Interviewer: What surface does the binder cover on this target, a sporulation protein from Bacillales?

Designer: It covers parts of two helices and their neighboring loops, where acidic side chains lie beside a hydrophobic patch near the end of the chain. All structures and binding outcomes here are computed predictions, with no measurements behind them.

Interviewer: The target sequence, possibly one domain of the protein, is: MDRTLGYLREILSNYTDQYPAAQKIYLKIKDGQLRSEEELINELTGKEASFLNHILPQEIKHAKEASDTERVTQLSEVYELILM

The starting design, a 70-residue minibinder, is: SRLEELVAIARERIEKYEAKIAVYEDLAGRVSGGEAAELRYQIERLRMRIGIHEKHIVFWNAEIEEERNQ

Modelled complex:
């Protein structure tokens, strides 16, 4: 599994009980044959992209506060690809 | 404008990805087997990023045109 997809799966796991969009994205990562974040982004619905756009700023902030620079880099690249 | 800035940023990223694709295409021609296949997948990833930004540019240019017609 691509490292970026691993970070996404981890953060999404905290939202799957409350948000159907999170569950759907989580399952695409877990059950799909996705090799990269680009493949995931091309499979996202508008609602799923909107959900990620909503949660990623706070998850990036949390990674910065934890000094996890690789996580910051990888989540930020996803955010730039989905920002509209 | 903000939309024009976003289009300019996306165009700059596309140019950088196209340059990287050219480098990877050359490298892929110099190796074989799994290494070449991996480089070609990285090229495919860069092409997907270009497509994503092209869609954003189309969307933002339509919004710019709408603003000009008001």
């Amino acid at each position: 599994m691509d490292r970026t997809l691993g970070y996404l799966r981890e953060i999404l796991s905290n939202y799957t009980d409350q948000y159907p969009a999170a569950q759907k994205i989580y399952l695409k990562i877990k059950d799909g044959q996705l090799r990269s974040e680009e493949e995931l982004i091309n499979e996202l619905t508008g609602k799923e992209a909107s959900f990620l756009n909503h949660i990623l700023p706070q998850e990036i902030k949390h990674a910065k506060e934890a000094s996890d620079t690789e996580r910051v880099t990888q989540l930020s690249e996803v955010y730039e690809l989905i920002l509209m | 404008s903000r939309l024009e800035e976003l289009v300019a940023i996306a165009r700059e990223r596309i140019e950088k990805y196209e340059a990287k694709i050219a480098v990877y295409e050359d490298l892929a021609g110099r190796v074989s087997g799994g290494e070449a296949a991996e480089l070609r997948y990285q090229i495919e990833r860069l092409r997907m990023r270009i497509g994503i930004h092209e869609k954003h540019i189309v969307f933002w240019n339509a919004e710019i045109e709408e603003e000009r017609n008001q």

How do they meet?

Designer: Mostly through the binder's second helix. Its R45 and R49 form salt bridges with target E37 and E38, while its I52 and H53 rest against target L81. From the first helix, R13 pairs with target E80.

Interviewer: What does R to Y at position 13 of the binder do?

Designer: It is predicted to boost binding, and becomes the best design so far. Tyrosine gives up the salt bridge but still lies against target E80. Along the first helix, binder L6 and I9 now meet target L83, and binder R2 hydrogen-bonds to the backbone of target M84. Binder Y41 loses hydrogen bonds to target S36 and E39, and binder H56 leaves M84, but closer engagement of the first helix may outweigh that.

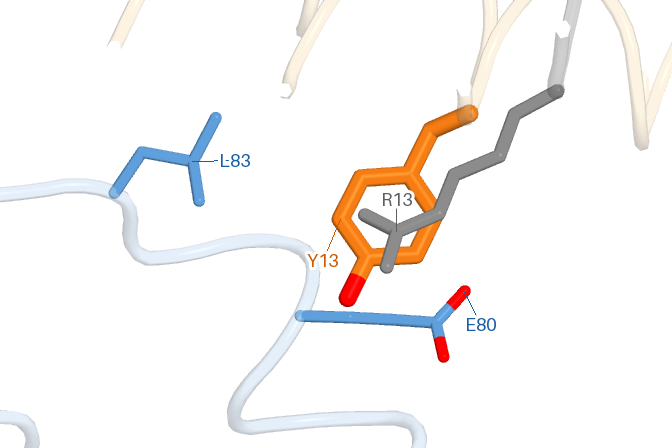
R to Y at position 13 is shown near target E80 and L83, with the old side chain gray, the new one orange and target residues blue. Dashes in these pictures mark polar contacts in a single prediction; some don't hold up in repeat predictions, and the text doesn't count them.

Interviewer: And Y to V at position 41, I to V at 52 and H to Q at 53?

Designer: That variant is predicted to bind far worse, and has no reliable placement on the target. Before, binder Y41 touches target R35, while I52 and H53 cover a patch including target I41, L81 and L83. Smaller or more flexible side chains may cover it poorly, though no single replacement can be blamed.

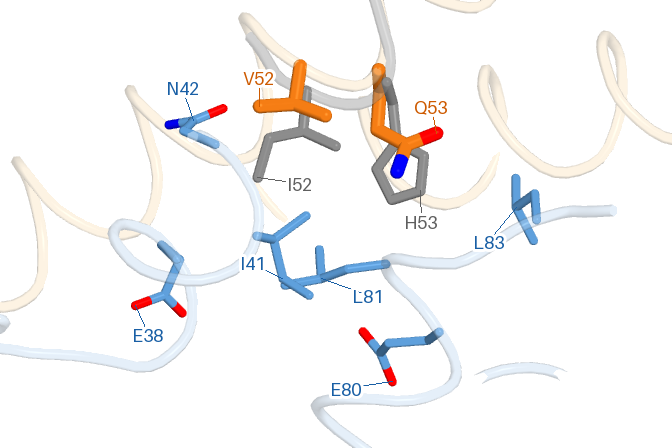
H to Q at position 53 and I to V at 52 are laid onto the earlier pose, near target I41, L81 and L83.

Interviewer: What about E to D at position 44, R to I at 45 and H to T at 53?

Designer: These are expected to hurt greatly, leaving the binding position uncertain. In the best design so far, E44 pairs with target R35, and R45 with target E37 and E38. Aspartate shortens the reach, isoleucine removes the charge and threonine removes a ring, any of which could contribute.

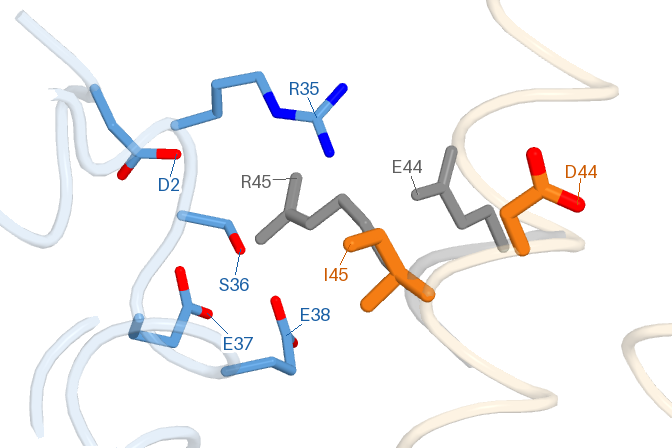
R to I at position 45 and E to D at 44 are laid onto the earlier pose, near target R35, E37 and E38.

Interviewer: Suppose it is Y to H at position 13, Y to K at 17 and I to S at 52?

Designer: Predicted binding is about the same, so the variant is not kept. The binder sits differently: positions 13 and 17 trade target E80 for M84, and S52 retains only target N42 among isoleucine's partners. The new arrangement may compensate for the lost packing.

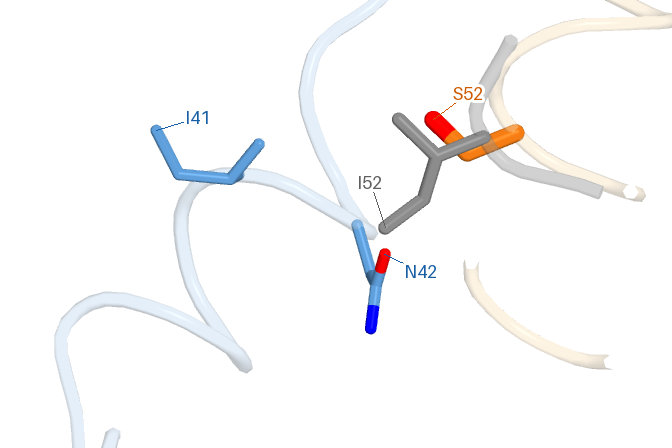
I to S at position 52 appears near target I41 and N42, with the old binder laid onto the new pose.

Interviewer: How do E to V at position 44, K to R at 55 and W to F at 60 fare?

Designer: This variant is predicted to bind better, and all three replacements join Y13 in the best design so far. Where K55 only grazes target N42, R55 hydrogen-bonds to it, plausibly through arginine's longer reach. F60 lies against target L83 as tryptophan does, and V44 gives up the salt bridge to target R35. Binder H56 also gains contacts with target L81 and L83, while Y41 and I52 lose some contact. The credit belongs to the set.

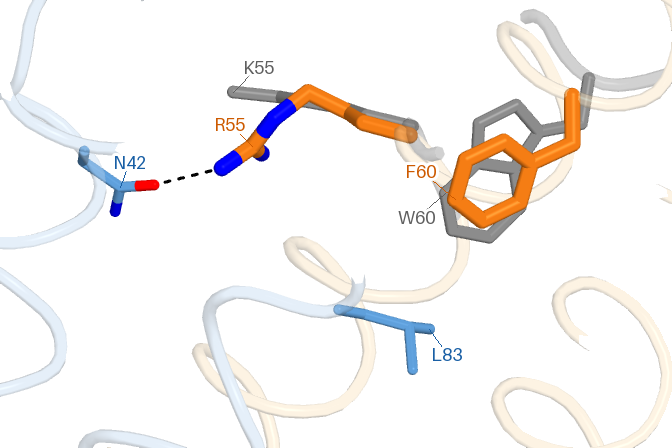
W to F at position 60 and K to R at 55 are shown with target N42 and L83.

Interviewer: What happens with G to Q at position 51?

Designer: It is expected neither to help nor to hurt, so glycine stays. Neither residue makes lasting contact with the target from this spot on the second helix.

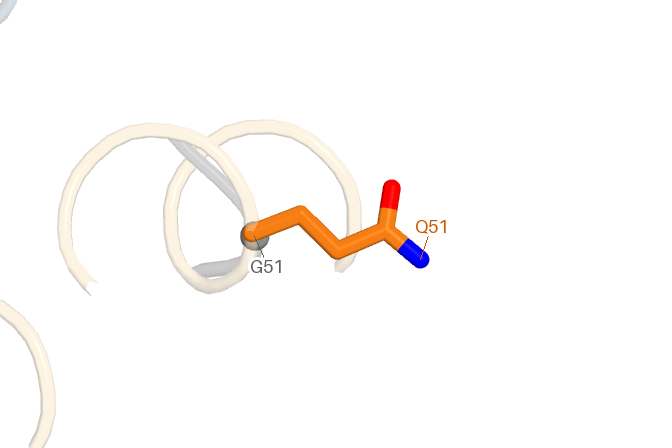
G to Q at position 51 is shown, with no target residue close enough to draw.

Interviewer: And K to R at position 16?

Designer: Predicted binding hardly changes, and lysine stays. Binder K16 forms a salt bridge with target E80 that arginine does not maintain, which suggests this bridge is dispensable.

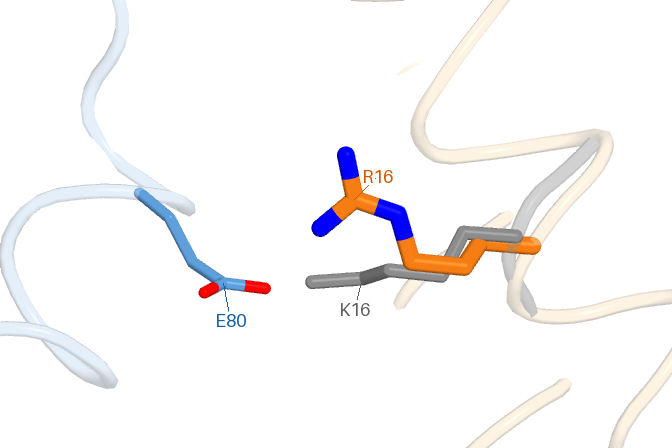
K to R at position 16 is shown with target E80.

Interviewer: What does L to V at position 6 do?

Designer: It is predicted to diminish binding sharply. Leucine spans target L83 and M84, whereas the shorter valine reaches only L83. Binder R2 also loses its hydrogen bond to M84, so leucine may help seat this end of the first helix.

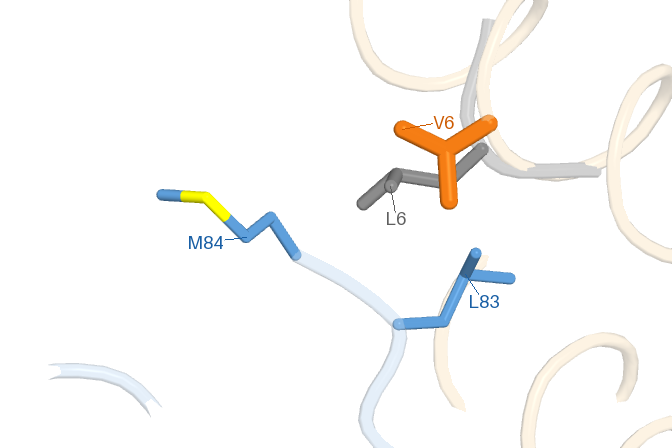
L to V at position 6 is shown with target L83 and M84.

Interviewer: What about E to A at position 15, V to I at 23 and N to L at 61?

Designer: By the model, the variant is about as likely to bind, and it is not carried forward. None of these positions steadily touches the target, before or after.

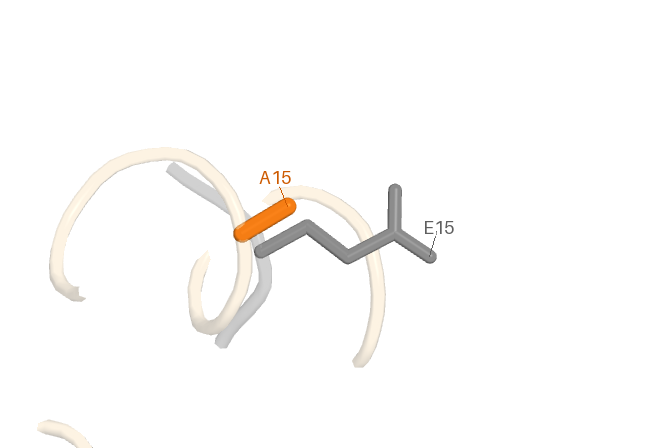
E to A at position 15 is shown, with no target residue near enough to appear.

Interviewer: And R to I at position 2, R to V at 45 and H to K at 53?

Designer: Together they are expected to hurt badly, and no trustworthy complex emerges. They remove side chains that hold three places on the target: R2 at M84, R45 at E37 and E38, and H53 at L81, L83 and the E80 backbone. Their effects cannot be separated.

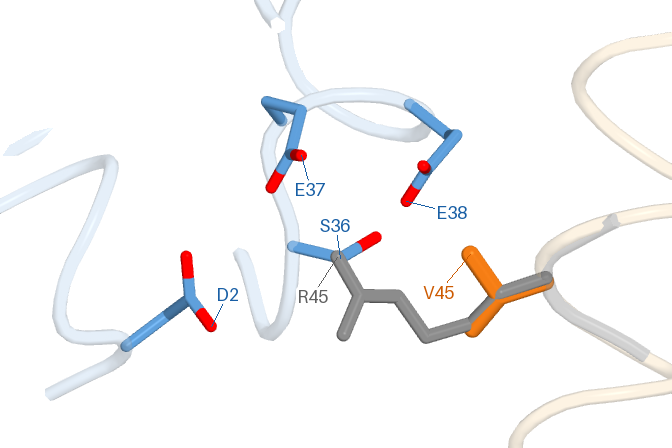
R to V at position 45 is laid onto the earlier pose, near target S36, E37 and E38.

Interviewer: How does E to Q at position 63 fare?

Designer: Expected binding stays level, and glutamate is retained. Neither side chain engages the target consistently. Binder I52 regains contact with target N42, without evident benefit.

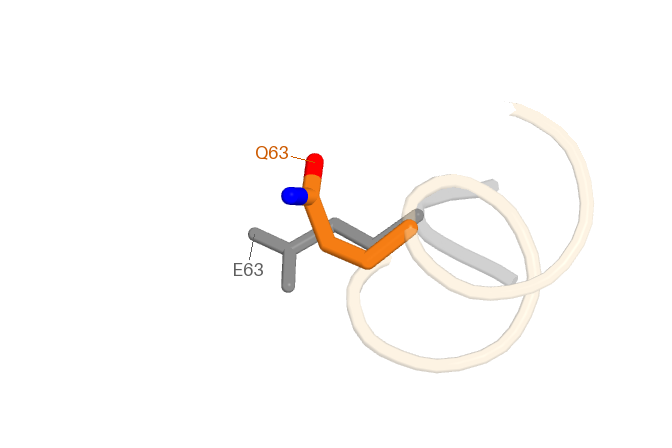
E to Q at position 63 is shown, with no target residue in drawing range.

Interviewer: What happens with Y to I at position 13?

Designer: The variant is much less likely to bind, by the model. Isoleucine still touches target E80, but binder I9 loses target L83, and binder R49 loses its salt bridge to E80. A shorter, branched side chain may support the neighboring contacts less well than tyrosine's flat ring.

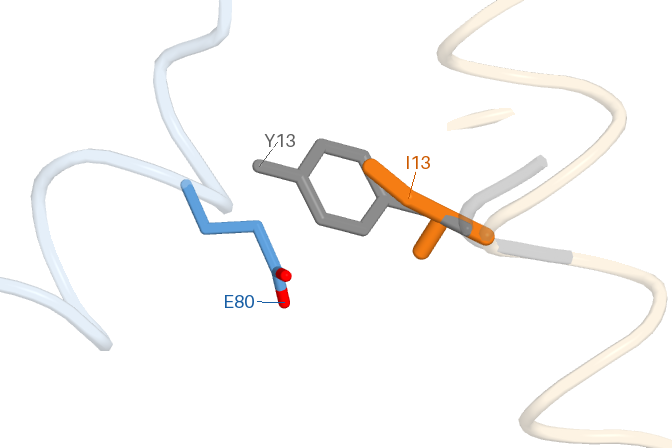
Y to I at position 13 is shown with target E80.

Interviewer: And I to V at position 9?

Designer: It is predicted to bind about equally well, so isoleucine stays. Valine still meets target L83, suggesting that a slightly smaller hydrophobic group suffices here.

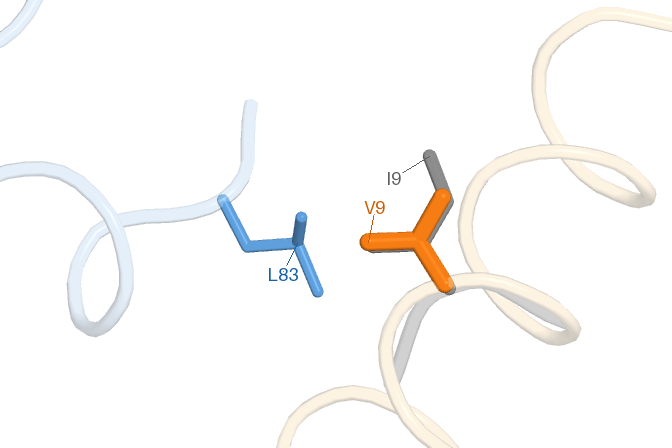
I to V at position 9 is shown with target L83.

Interviewer: What about L to Y at position 6?

Designer: It is predicted to bind far worse. Tyrosine only brushes target L83 and M84, and binder R2 again loses its bond to M84. With valine also faring poorly, the site appears to favor leucine's particular size and shape.

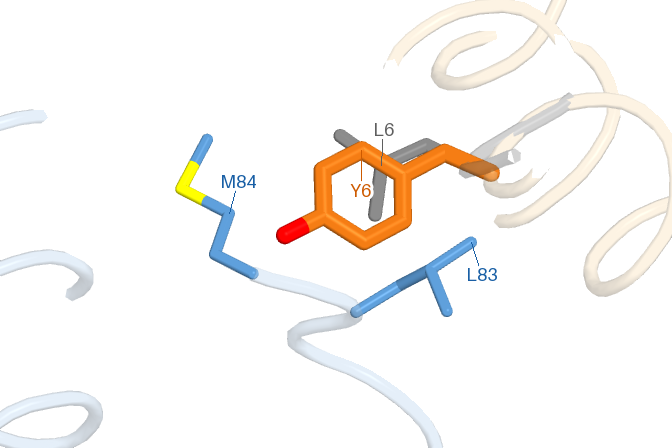
L to Y at position 6 is shown with target L83 and M84.

Interviewer: Suppose it is Y to F at position 13, Y to K at 17 and M to L at 48?

Designer: That is predicted to diminish binding greatly. F13 still touches target E80, and K17 replaces a hydrogen bond to E80 with salt bridges to target E77 and E80. But L48 lacks methionine's contact with target E39, binder R45 gains a bridge to target D2 while losing packing against S36 and E38, and binder H53 moves from target L83 toward E80. The added charge pairs may not repay the lost packing.

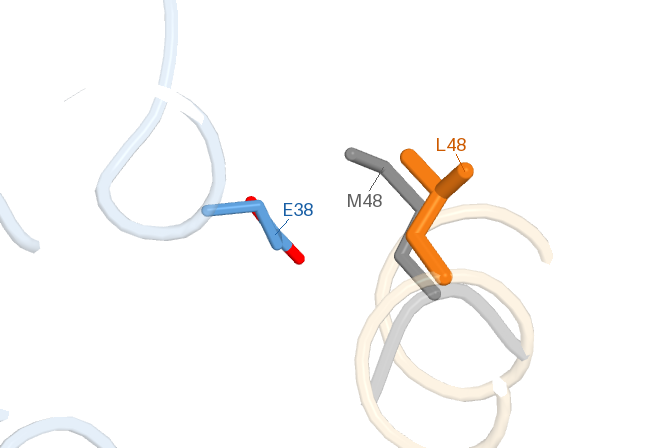
M to L at position 48 appears near target E38, with the old binder laid onto the new pose.

Interviewer: How do Y to W at position 41, R to F at 49 and H to L at 53 fare?

Designer: They are expected to hurt severely, and the binder's placement becomes unreliable. Binder Y41 is by now marginal, but R49 bridges target E37, E38, E77 and E80, a cluster whose charge phenylalanine cannot balance. Nor can leucine reproduce the side-chain hydrogen bonding of H53. Either loss could matter.

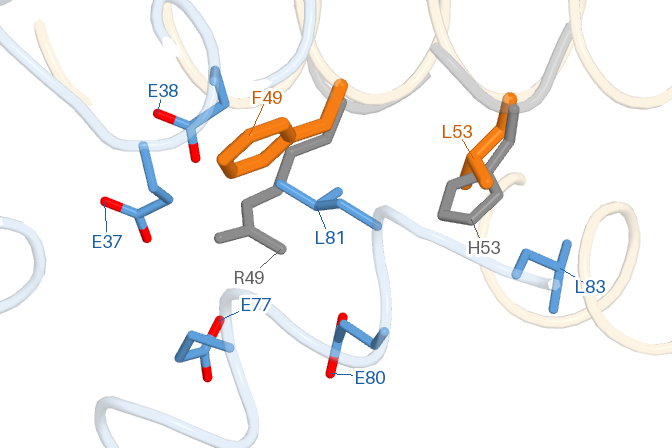
R to F at position 49 and H to L at 53 are laid onto the earlier pose, near target E37, E38, E77, E80, L81 and L83.

Interviewer: And R to I at position 2, M to H at 48 and R to N at 55?

Designer: The model makes this variant far less likely to bind, and gives no dependable arrangement. The original arginines hydrogen-bond to target M84 and N42, and methionine lies along target E38 and E39. Isoleucine's side chain cannot donate such a bond, asparagine may fall short, and histidine may fit less readily, but the cause is unresolved.

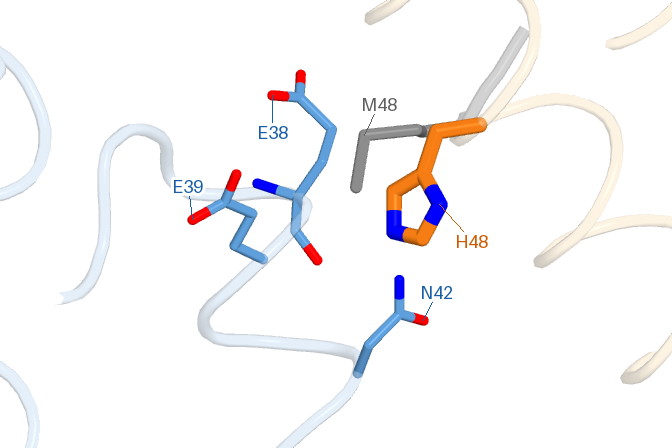
M to H at position 48 is laid onto the earlier pose, near target E38, E39 and N42.

Interviewer: Which design is best overall?

Designer: The one carrying R to Y at position 13, E to V at 44, K to R at 55 and W to F at 60. It is predicted to bind far better than the start, with a confidently modelled interface.

Its sequence is: SRLEELVAIAREYIEKYEAKIAVYEDLAGRVSGGEAAELRYQIVRLRMRIGIHERHIVFFNAEIEEERNQ

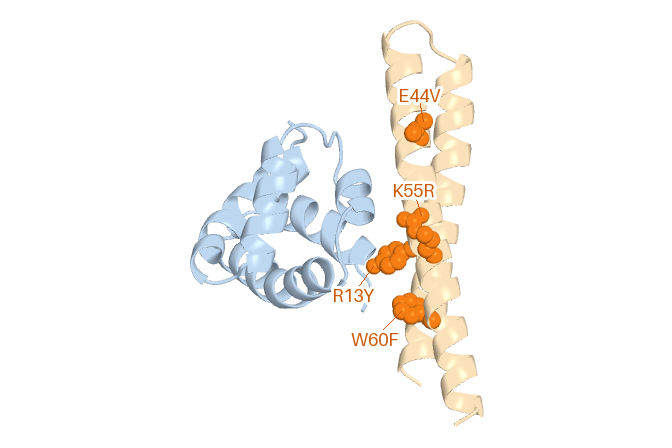
The whole final complex shows the target in pale blue and the binder in pale orange, with side chains that differ from the start as orange spheres.

Interviewer: What does this target want from a binder?

Designer: The predictions favor long, positive side chains at binder positions 45 and 49, facing the target's glutamates, with flexible M48 alongside. For the hydrophobic patch of target I41, L81, L83 and M84, they favor leucine at 6, isoleucine or valine at 9, and packing from I52, H53, H56 and F60. Tyrosine is favored at 13, against target E80, while binder R2 and R55 supply hydrogen bonds at the edges.

The clearest things to avoid are valine or tyrosine at 6 and isoleucine at 13, each predicted to hurt greatly on its own. Every variant replacing R2, R45, M48, R49 or H53 is also predicted to bind far worse, although those replacements always come in groups. Changes confined to positions without target contact make little predicted difference.